# Working through a minibinder for a Prevotellaceae TPR protein

The starting design is a 76-residue minibinder that lays its second helix across a putative TPR-repeat-containing protein from Prevotellaceae, supported by its first helix, a strand and a loop.

Target sequence: MKRNEERIAQLETELSVSNEKLTEIRKSLMRNEAEMLAKQNEHMLFKEKHRELLIADLADTDVYKLYYTPNAVPSSADYHRLVEALNKAYNNFTKRLKEFYPDINDNEVWICCMVKAGLSSKEICNISPYSYSSLGMAKSRLYFKMFQKKGGAKDLDHFIKEL

Starting binder: KEKLLRLLDELFAESTDRREVFAFHMIWLAVRGANPPTVEVEYIDKETDKYVYIEVDVDKDYTKEEMLQIVREALQ

This is the structural model for those sequences.
């Protein structure tokens, strides 16, 4: 009788210690998970900052300034420079665009490049033969060709800005 | 194709007419991505609201005068 009571007390003590250990392990795992999520978030913010710096470098290029100059007339050489600058700043933008829609023509690539560079519809009209309405129609037609559904110029702009 | 692209660049550089330089660039863009035999360029000229239609044979050996005349007739 007394010997059984001592053994029960010992087992209860061992169980209590084991439960405390499990609680400590669970708390440690929760802290580690929180730390991993915080580090993942910090890494994403660092990547976003790095992309912002690449885009700021784009704004200092001569070709970027040319496209924002009212009534400029960009040449074929300027088109190639714009493509090169956008590919550098936006992770091979025109290559990724052609992978998404292989049948894209160079007129459509040019419109997409000007949108990606941040030019408004008015700014694009200033340096191209497009009127505001004809640019809108060209964007809507490209959107339909890419997605096989009706959309407006804003839908193309949104897609290009997110690509 | 490459000869035609070079001709269009030369005409672009030589022209003082804003509408002509846009036309040459639009043709250049169409030819650059095209497979023979022809390309078509169409747009509405924002300065005149006129419909511009230009058809170009990618493999033809145009002279500067021939290409300039094609563009000038289309812009009339």
């Amino acid at each position: 009788m007394k010997r059984n009571e001592e053994r029960i007390a010992q087992l209860e003590t061992e169980l209590s210690v084991s439960n405390e250990k499990l609680t400590e392990i669970r708390k440690s795992l929760m802290r580690n998970e929180a730390e991993m999520l915080a580090k993942q978030n910090e890494h994403m913010l660092f990547k976003e900052k790095h992309r912002e710096l690449l885009i700021a470098d784009l704004a200092d290029t001569d070709v970027y300034k040319l496209y924002y100059t009212p009534n400029a007339v960009p040449s074929s050489a300027d088109y190639h420079r714009l493509v090169e600058a956008l590919n550098k700043a936006y992770n091979n933008f025109t290559k990724r665009l052609k992978e998404f829609y292989p049948d894209i023509n160079d007129n459509e690539v040019w419109i997409c490049c000007m949108v990606k560079a941040g030019l408004s519809s008015k700014e694009i009209c200033n340096i191209s033969p497009y009127s505001y309405s004809s640019l809108g129609m060209a964007k809507s037609r490209l959107y339909f060709k890419m997605f096989q559904k009706k959309g407006g110029a804003k839908d193309l702009d949104h897609f290009i800005k997110e690509l | 194709k490459e000869k035609l692209l070079r001709l269009l660049d030369e005409l672009f550089a030589e022209s003082t007419d804003r509408r002509e330089v846009f036309a040459f660039h639009m043709i250049w863009l169409a030819v650059r991505g095209a497979n023979p035999p022809t390309v078509e360029v169409e747009y509405i000229d924002k300065e005149t609201d006129k419909y511009v239609y230009i058809e170009v044979d990618v493999d033809k050996d145009y002279t500067k005068e021939e290409m300039l005349q094609i563009v000038r007739e289309a812009l009339q």

All structures and shifts in binding here are computed, not measured. Each variant alters the running best, initially the starting binder, and is compared with it.

## Variant 1

Problem: Is the R18P, F22L, M26A, L29A variant expected to keep, gain or lose binding?

Solution: It is likely to lose a great deal, and has no reliable pose. All four positions lie in the second helix, where Arg18 had hydrogen-bonded to the backbone of target Asn71 and Asn126. Proline cannot donate those bonds, and the other replacements shrink hydrophobic contact residues, but no single change can be blamed.

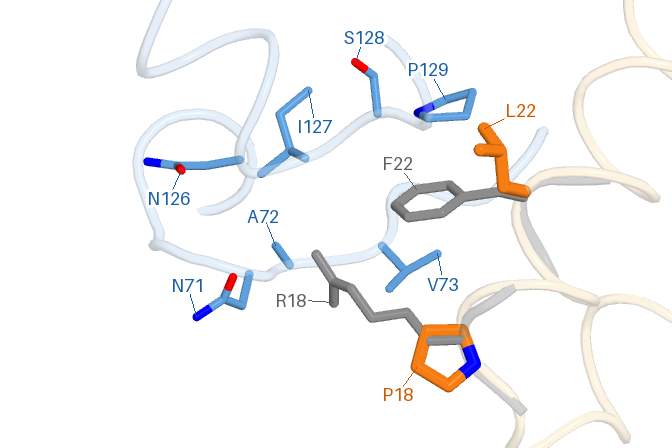
F22L and R18P overlaid on the earlier pose near target Asn71, Val73 and Pro129, with old side chains gray, new ones orange and target residues blue. Dashes in these pictures mark polar contacts in a single prediction; some don't hold up in repeat predictions, and the text doesn't count them.

## Variant 2

Problem: Are R18I, F22Y, I44E and K46S together harmful or helpful?

Solution: Very harmful, the prediction suggests, and the binder's placement is uncertain. Its loop residue Lys46 had bonded to the backbone of target Cys125 and Ser128. Shortening both Lys46 and Arg18 may remove polar anchors at two sites.

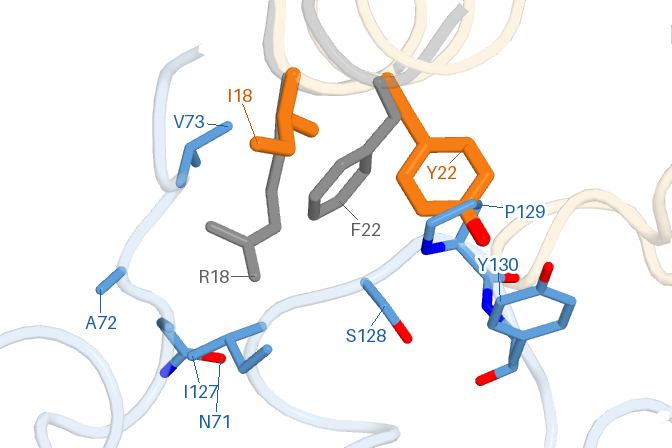
R18I and F22Y overlaid on the earlier pose near target Asn71, Val73 and Pro129.

## Variant 3

Problem: Does R32Y make this a better binder?

Solution: Yes, a far better one by prediction, and it becomes the running best. In the second helix, Arg32 formed a salt bridge with target Asp106 but sat near the like-charged target Lys98. Tyrosine keeps the contacts with target His80 and Asp106 without the charge, and binder Met26 gains a backbone hydrogen bond to target Asn107. A neutral ring seems worth more here than the salt bridge.

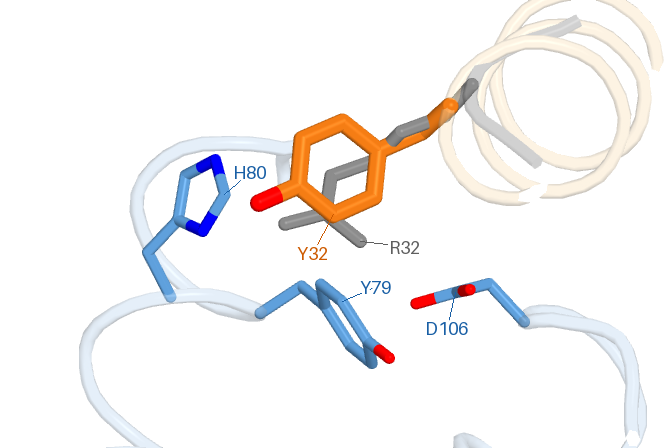
R32Y beside target Tyr79, His80 and Asp106.

## Variant 4

Problem: What is the net effect of F12H on binding?

Solution: A predicted net loss. Phe12, in the first helix, rested against target Val73 and Ser75. Histidine keeps Ser75 and bonds to the backbone of target Pro74, but leaves Val73, while binder Met26 loses its packing against target Asn107. The new bond apparently does not repay the lost packing in this setting.

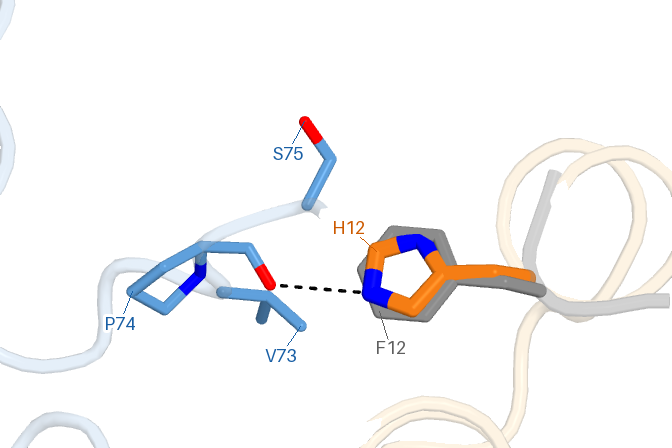
F12H beside target Val73, Pro74 and Ser75.

## Variant 5

Problem: Might the D17N, F22H, H25F, D57E variant bind more poorly?

Solution: Yes, poorer binding is expected. Binder Phe25 reaches beyond target Trp110 to Ser75, Ser76 and Tyr79. However, binder His22 lacks phenylalanine's contact with target Ile127, and Met26 lets go of target Asn107, which may outweigh that gain. Binder positions 17 and 57 make no lasting contact before or after.

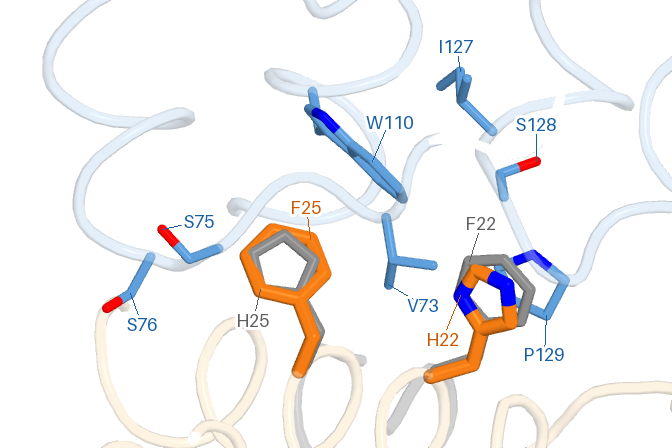
F22H and H25F near target Val73, Trp110 and Ile127.

## Variant 6

Problem: Should F12V keep, gain or lose binding?

Solution: It is likely to lose heavily. Valine no longer holds target Val73 or Ser75. Since even polar histidine cost less, reach probably matters here more than hydrophobicity alone.

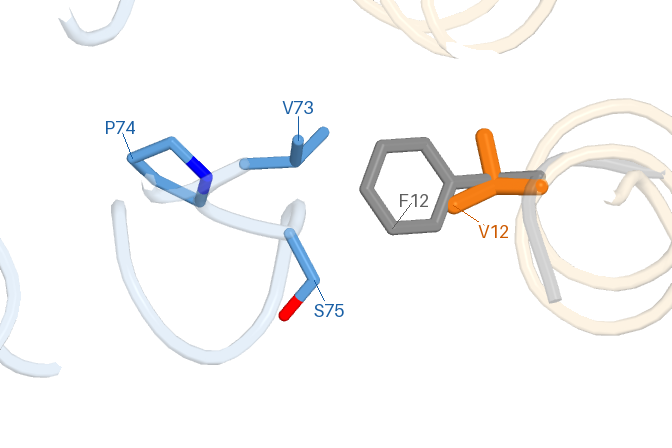
F12V beside target Val73, Pro74 and Ser75.

## Variant 7

Problem: Is the combination D9Q, R18V, L29V and Y43F harmful or helpful?

Solution: Strongly harmful in the model, which finds no convincing arrangement. Binder Leu29 had nestled among target Tyr79, Asp106, Asn107 and Trp110. Valine may underfill that site and is a poorer helix former, though the hydrogen bonds of binder Asp9 and Arg18 are also at stake.

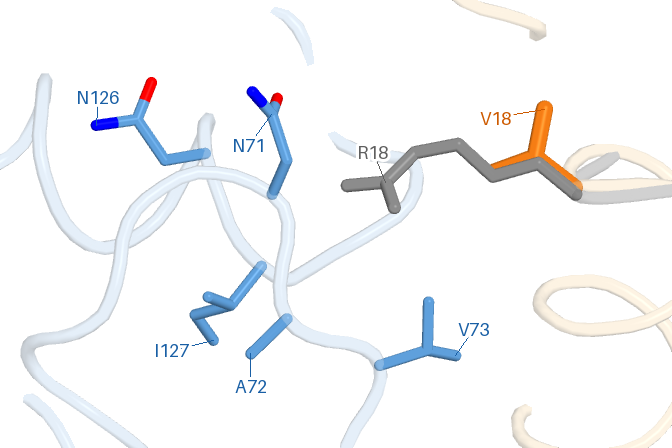
R18V overlaid on the earlier pose near target Asn71, Val73 and Asn126.

## Variant 8

Problem: Do F12V, V21I, F22Y and L29N make a better binder?

Solution: No, a far worse one is predicted, with no dependable pose. F12V was already costly alone, and asparagine at binder position 29 puts a polar amide where leucine met the target's aromatic rings.

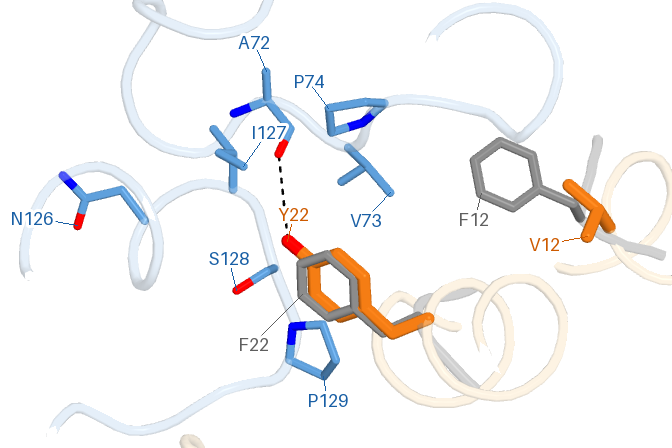
F22Y and F12V near target Ala72, Val73 and Pro129.

## Variant 9

Problem: What net effect does V21K have?

Solution: Essentially none is predicted, and it is not adopted. Lysine touches target Val73 as valine did, presumably through its hydrocarbon stem. Binder Met26 loses its bond to target Asn107 without evident cost, so that bond alone is unlikely to explain the gain from R32Y.

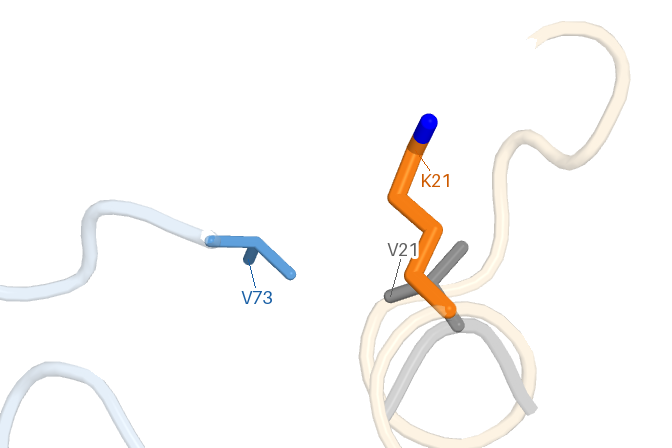
V21K beside target Val73.

## Variant 10

Problem: Might R18K, F22Y, M26F and L29F weaken binding?

Solution: Yes, much poorer binding is expected, and the pose is unresolved. Binder Met26 had fitted among target Asn107, Trp110, Pro129 and Tyr130. Rigid rings there and at neighbouring position 29 may crowd the interface, though neither change is isolated.

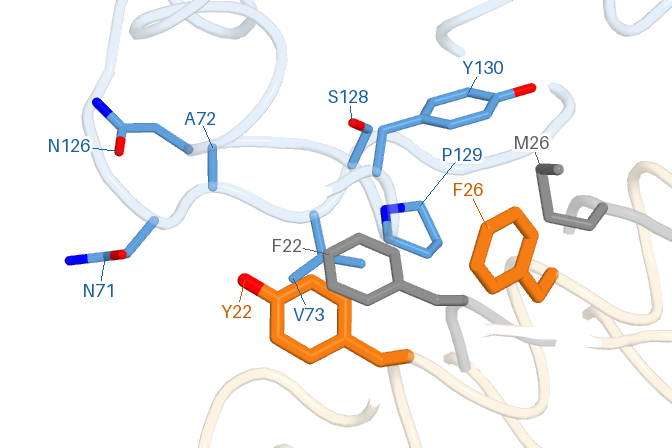
F22Y and M26F near target Val73, Pro129 and Tyr130.

## Variant 11

Problem: Is the R18L, F22S, H25L, L29T variant expected to keep, gain or lose binding?

Solution: A large loss is likely, with no trustworthy placement. The second helix gives up the rings that met target Val73, Pro129 and Trp110, along with Arg18 and Leu29, probably removing too much of its contact surface.

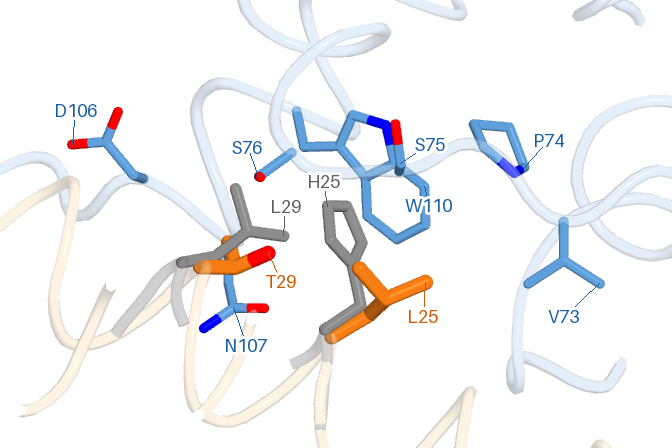
L29T and H25L overlaid on the earlier pose near target Asp106, Asn107 and Trp110.

## Variant 12

Problem: Are M26N, L29F, Y43R and D45T harmful or helpful?

Solution: Very harmful, by prediction. Binder Met26 and the strand residue Tyr43 both leaned on target Pro129, and more polar replacements may suit its nonpolar ring poorly. Without a settled pose, the cause remains open.

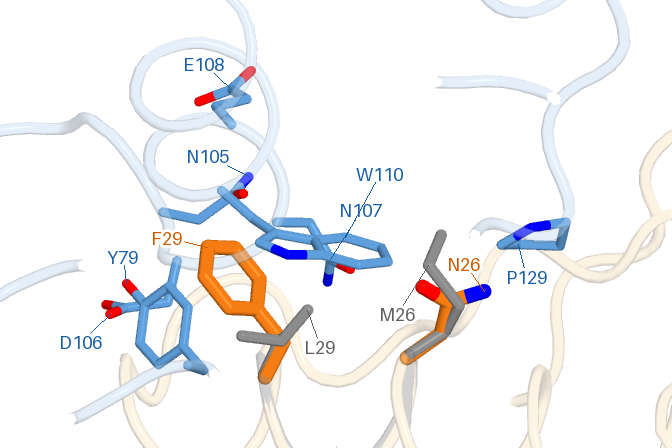
L29F and M26N overlaid on the earlier pose near target Tyr79, Trp110 and Pro129.

## Variant 13

Problem: Does D9E improve the binder?

Solution: No, it is modelled as worse. Asp9, in the first helix, hydrogen-bonds to target Ser76, which glutamate only grazes. The charge is unchanged, so the extra methylene probably misplaces the carboxylate.

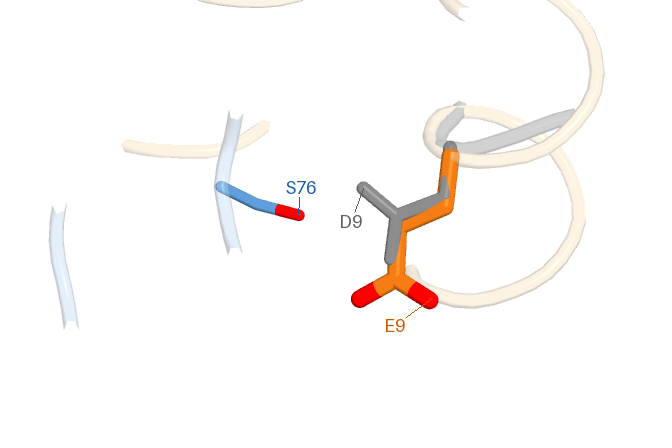
D9E beside target Ser76.

## Variant 14

Problem: What is the net effect of F12H, F22Y, Y43L and R72K?

Solution: A large predicted gain, and all four changes enter the running best. Binder Tyr22 keeps phenylalanine's contacts with target Val73, Ile127, Ser128 and Pro129, and adds hydrogen bonds to the backbone of Ala72 and Asn126. Binder His12 bonds to the backbone of target Pro74, while Arg18 loses its own hydrogen bonds.

Binder Leu43 releases target Pro129, and nearby contacts appear: binder Glu42 forms a salt bridge with target Arg141, Ile44 meets target Tyr130, and Asp49 bonds to target Ser131. Binder position 72 makes no stable contact either way.

The tyrosine hydroxyl and the new strand contacts are plausible contributors, but neither is isolated. F12H was unfavorable alone and F22Y appeared in several losing combinations, so context matters.

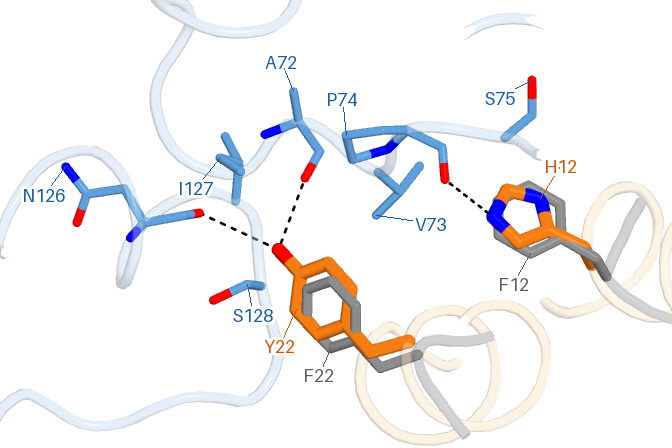
F22Y and F12H near target Ala72, Pro74 and Asn126.

## Variant 15

Problem: Might the V21Y, W28F, L29Y, D45W variant bind more poorly?

Solution: Yes, far poorer binding is expected, and no clear pose emerges. Binder Trp28 had covered target Ser76, Tyr79 and His80. Shrinking it while adding three bulky rings may spoil the fit.

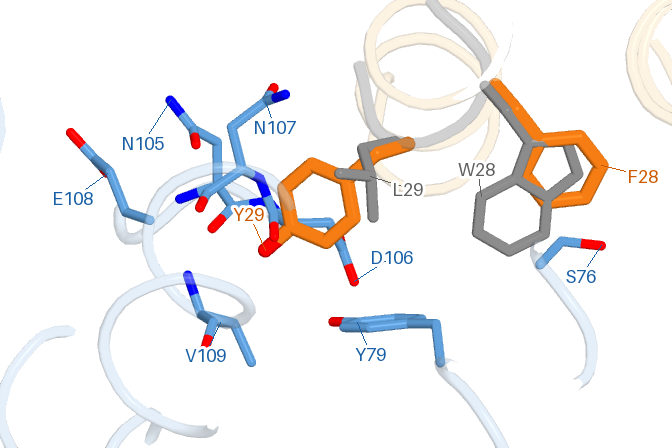
L29Y and W28F overlaid on the earlier pose near target Ser76, Tyr79 and Asp106.

## Variant 16

Problem: Should L29Y alone keep, gain or lose binding?

Solution: A steep loss is likely. Tyrosine retains target Tyr79, Asn107 and Trp110 but loses Asp106. Elsewhere, binder Tyr22 loses its bond to target Ala72, Met26 leaves target Trp110, and Arg18 leaves target Val73. The larger ring seems to disturb the helix's seating, which a new bond from binder Tyr51 to the backbone of target Ser134 does not offset.

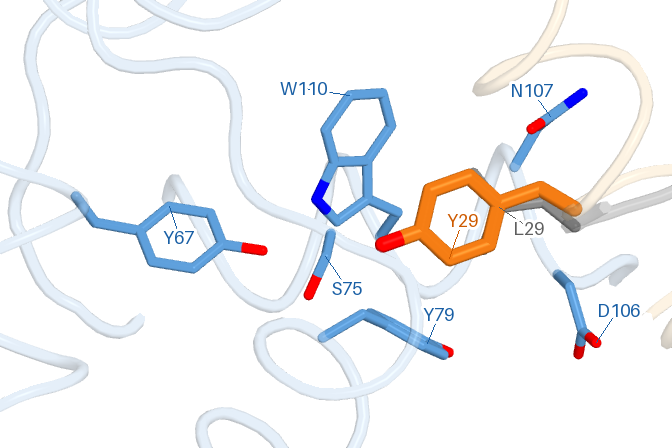
L29Y among target Tyr79, Asp106, Asn107 and Trp110.

## Variant 17

Problem: Is G33K harmful or helpful?

Solution: Neither, the prediction suggests, and the running best stands. Binder Gly33 only brushed target Asp106. Lysine brings a like charge near target Lys98, and binder Tyr32 loses Asp106, while Tyr51 gains contacts with target Ser134 and Arg141. These effects may cancel, so a positive charge near Lys98 is not necessarily costly.

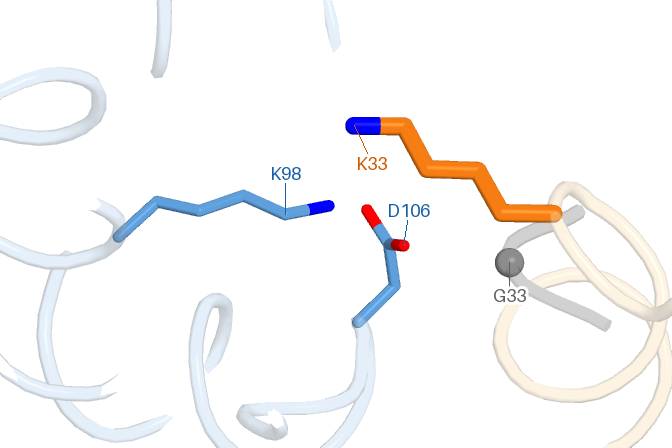
G33K near target Lys98 and Asp106.

## Variant 18

Problem: Does Y22G make a better binder?

Solution: No, a worse one is predicted. Glycine gives up the tyrosine's hydrogen bonds and nearly all its packing, and may also loosen the helix. Binder Arg18 regains its bond to target Asn126, perhaps softening the loss. This supports a substantial side chain here without separating tyrosine from phenylalanine.

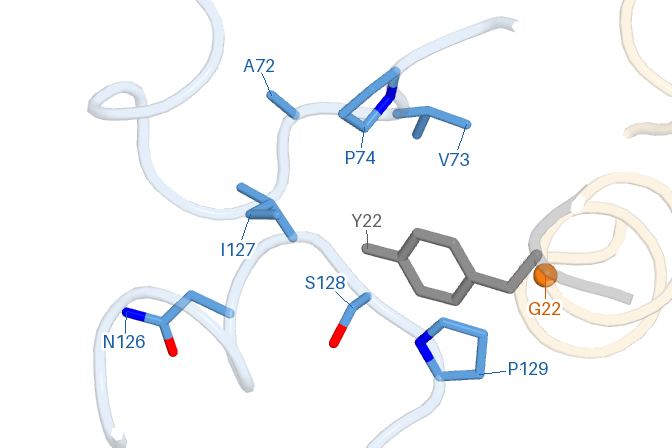
Y22G near target Ala72, Val73, Asn126 and Pro129.

## What the target wants

The overall best is variant 14, carrying F12H, F22Y, R32Y, Y43L and R72K. It is predicted to bind far better than the start, with a confidently modelled interface.

Final binder: KEKLLRLLDELHAESTDRREVYAFHMIWLAVYGANPPTVEVELIDKETDKYVYIEVDVDKDYTKEEMLQIVKEALQ

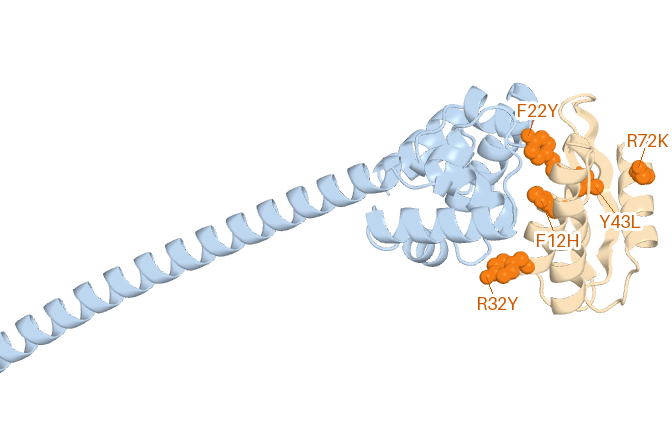
The final complex, with the target pale blue, the binder pale orange and side chains that differ from the start as orange spheres.

The predictions favor an interface carried by the binder's second helix. They favor leucine at 29, against target Tyr79 and Trp110, and tyrosine over arginine at 32, beside target His80 and Asp106. Position 22 suits a ring spanning target Val73 and Pro129, with a hydroxyl bonding to the target backbone in the best design. Binder Arg18, His25, Met26 and Trp28 complete this face, though none was changed alone.

Around it, the predictions favor a short carboxylate at binder position 9 and a ring at 12, where histidine succeeded only alongside other changes. Binder Glu42, Lys46 and Asp49 supply further polar contacts, while positions 21 and 33 each tolerate lysine.

The predictions argue against shrinking binder position 12 or 22, lengthening Asp9, or putting tyrosine at 29. They also discourage replacing several contact residues of the second helix at once, since every such variant fared worse.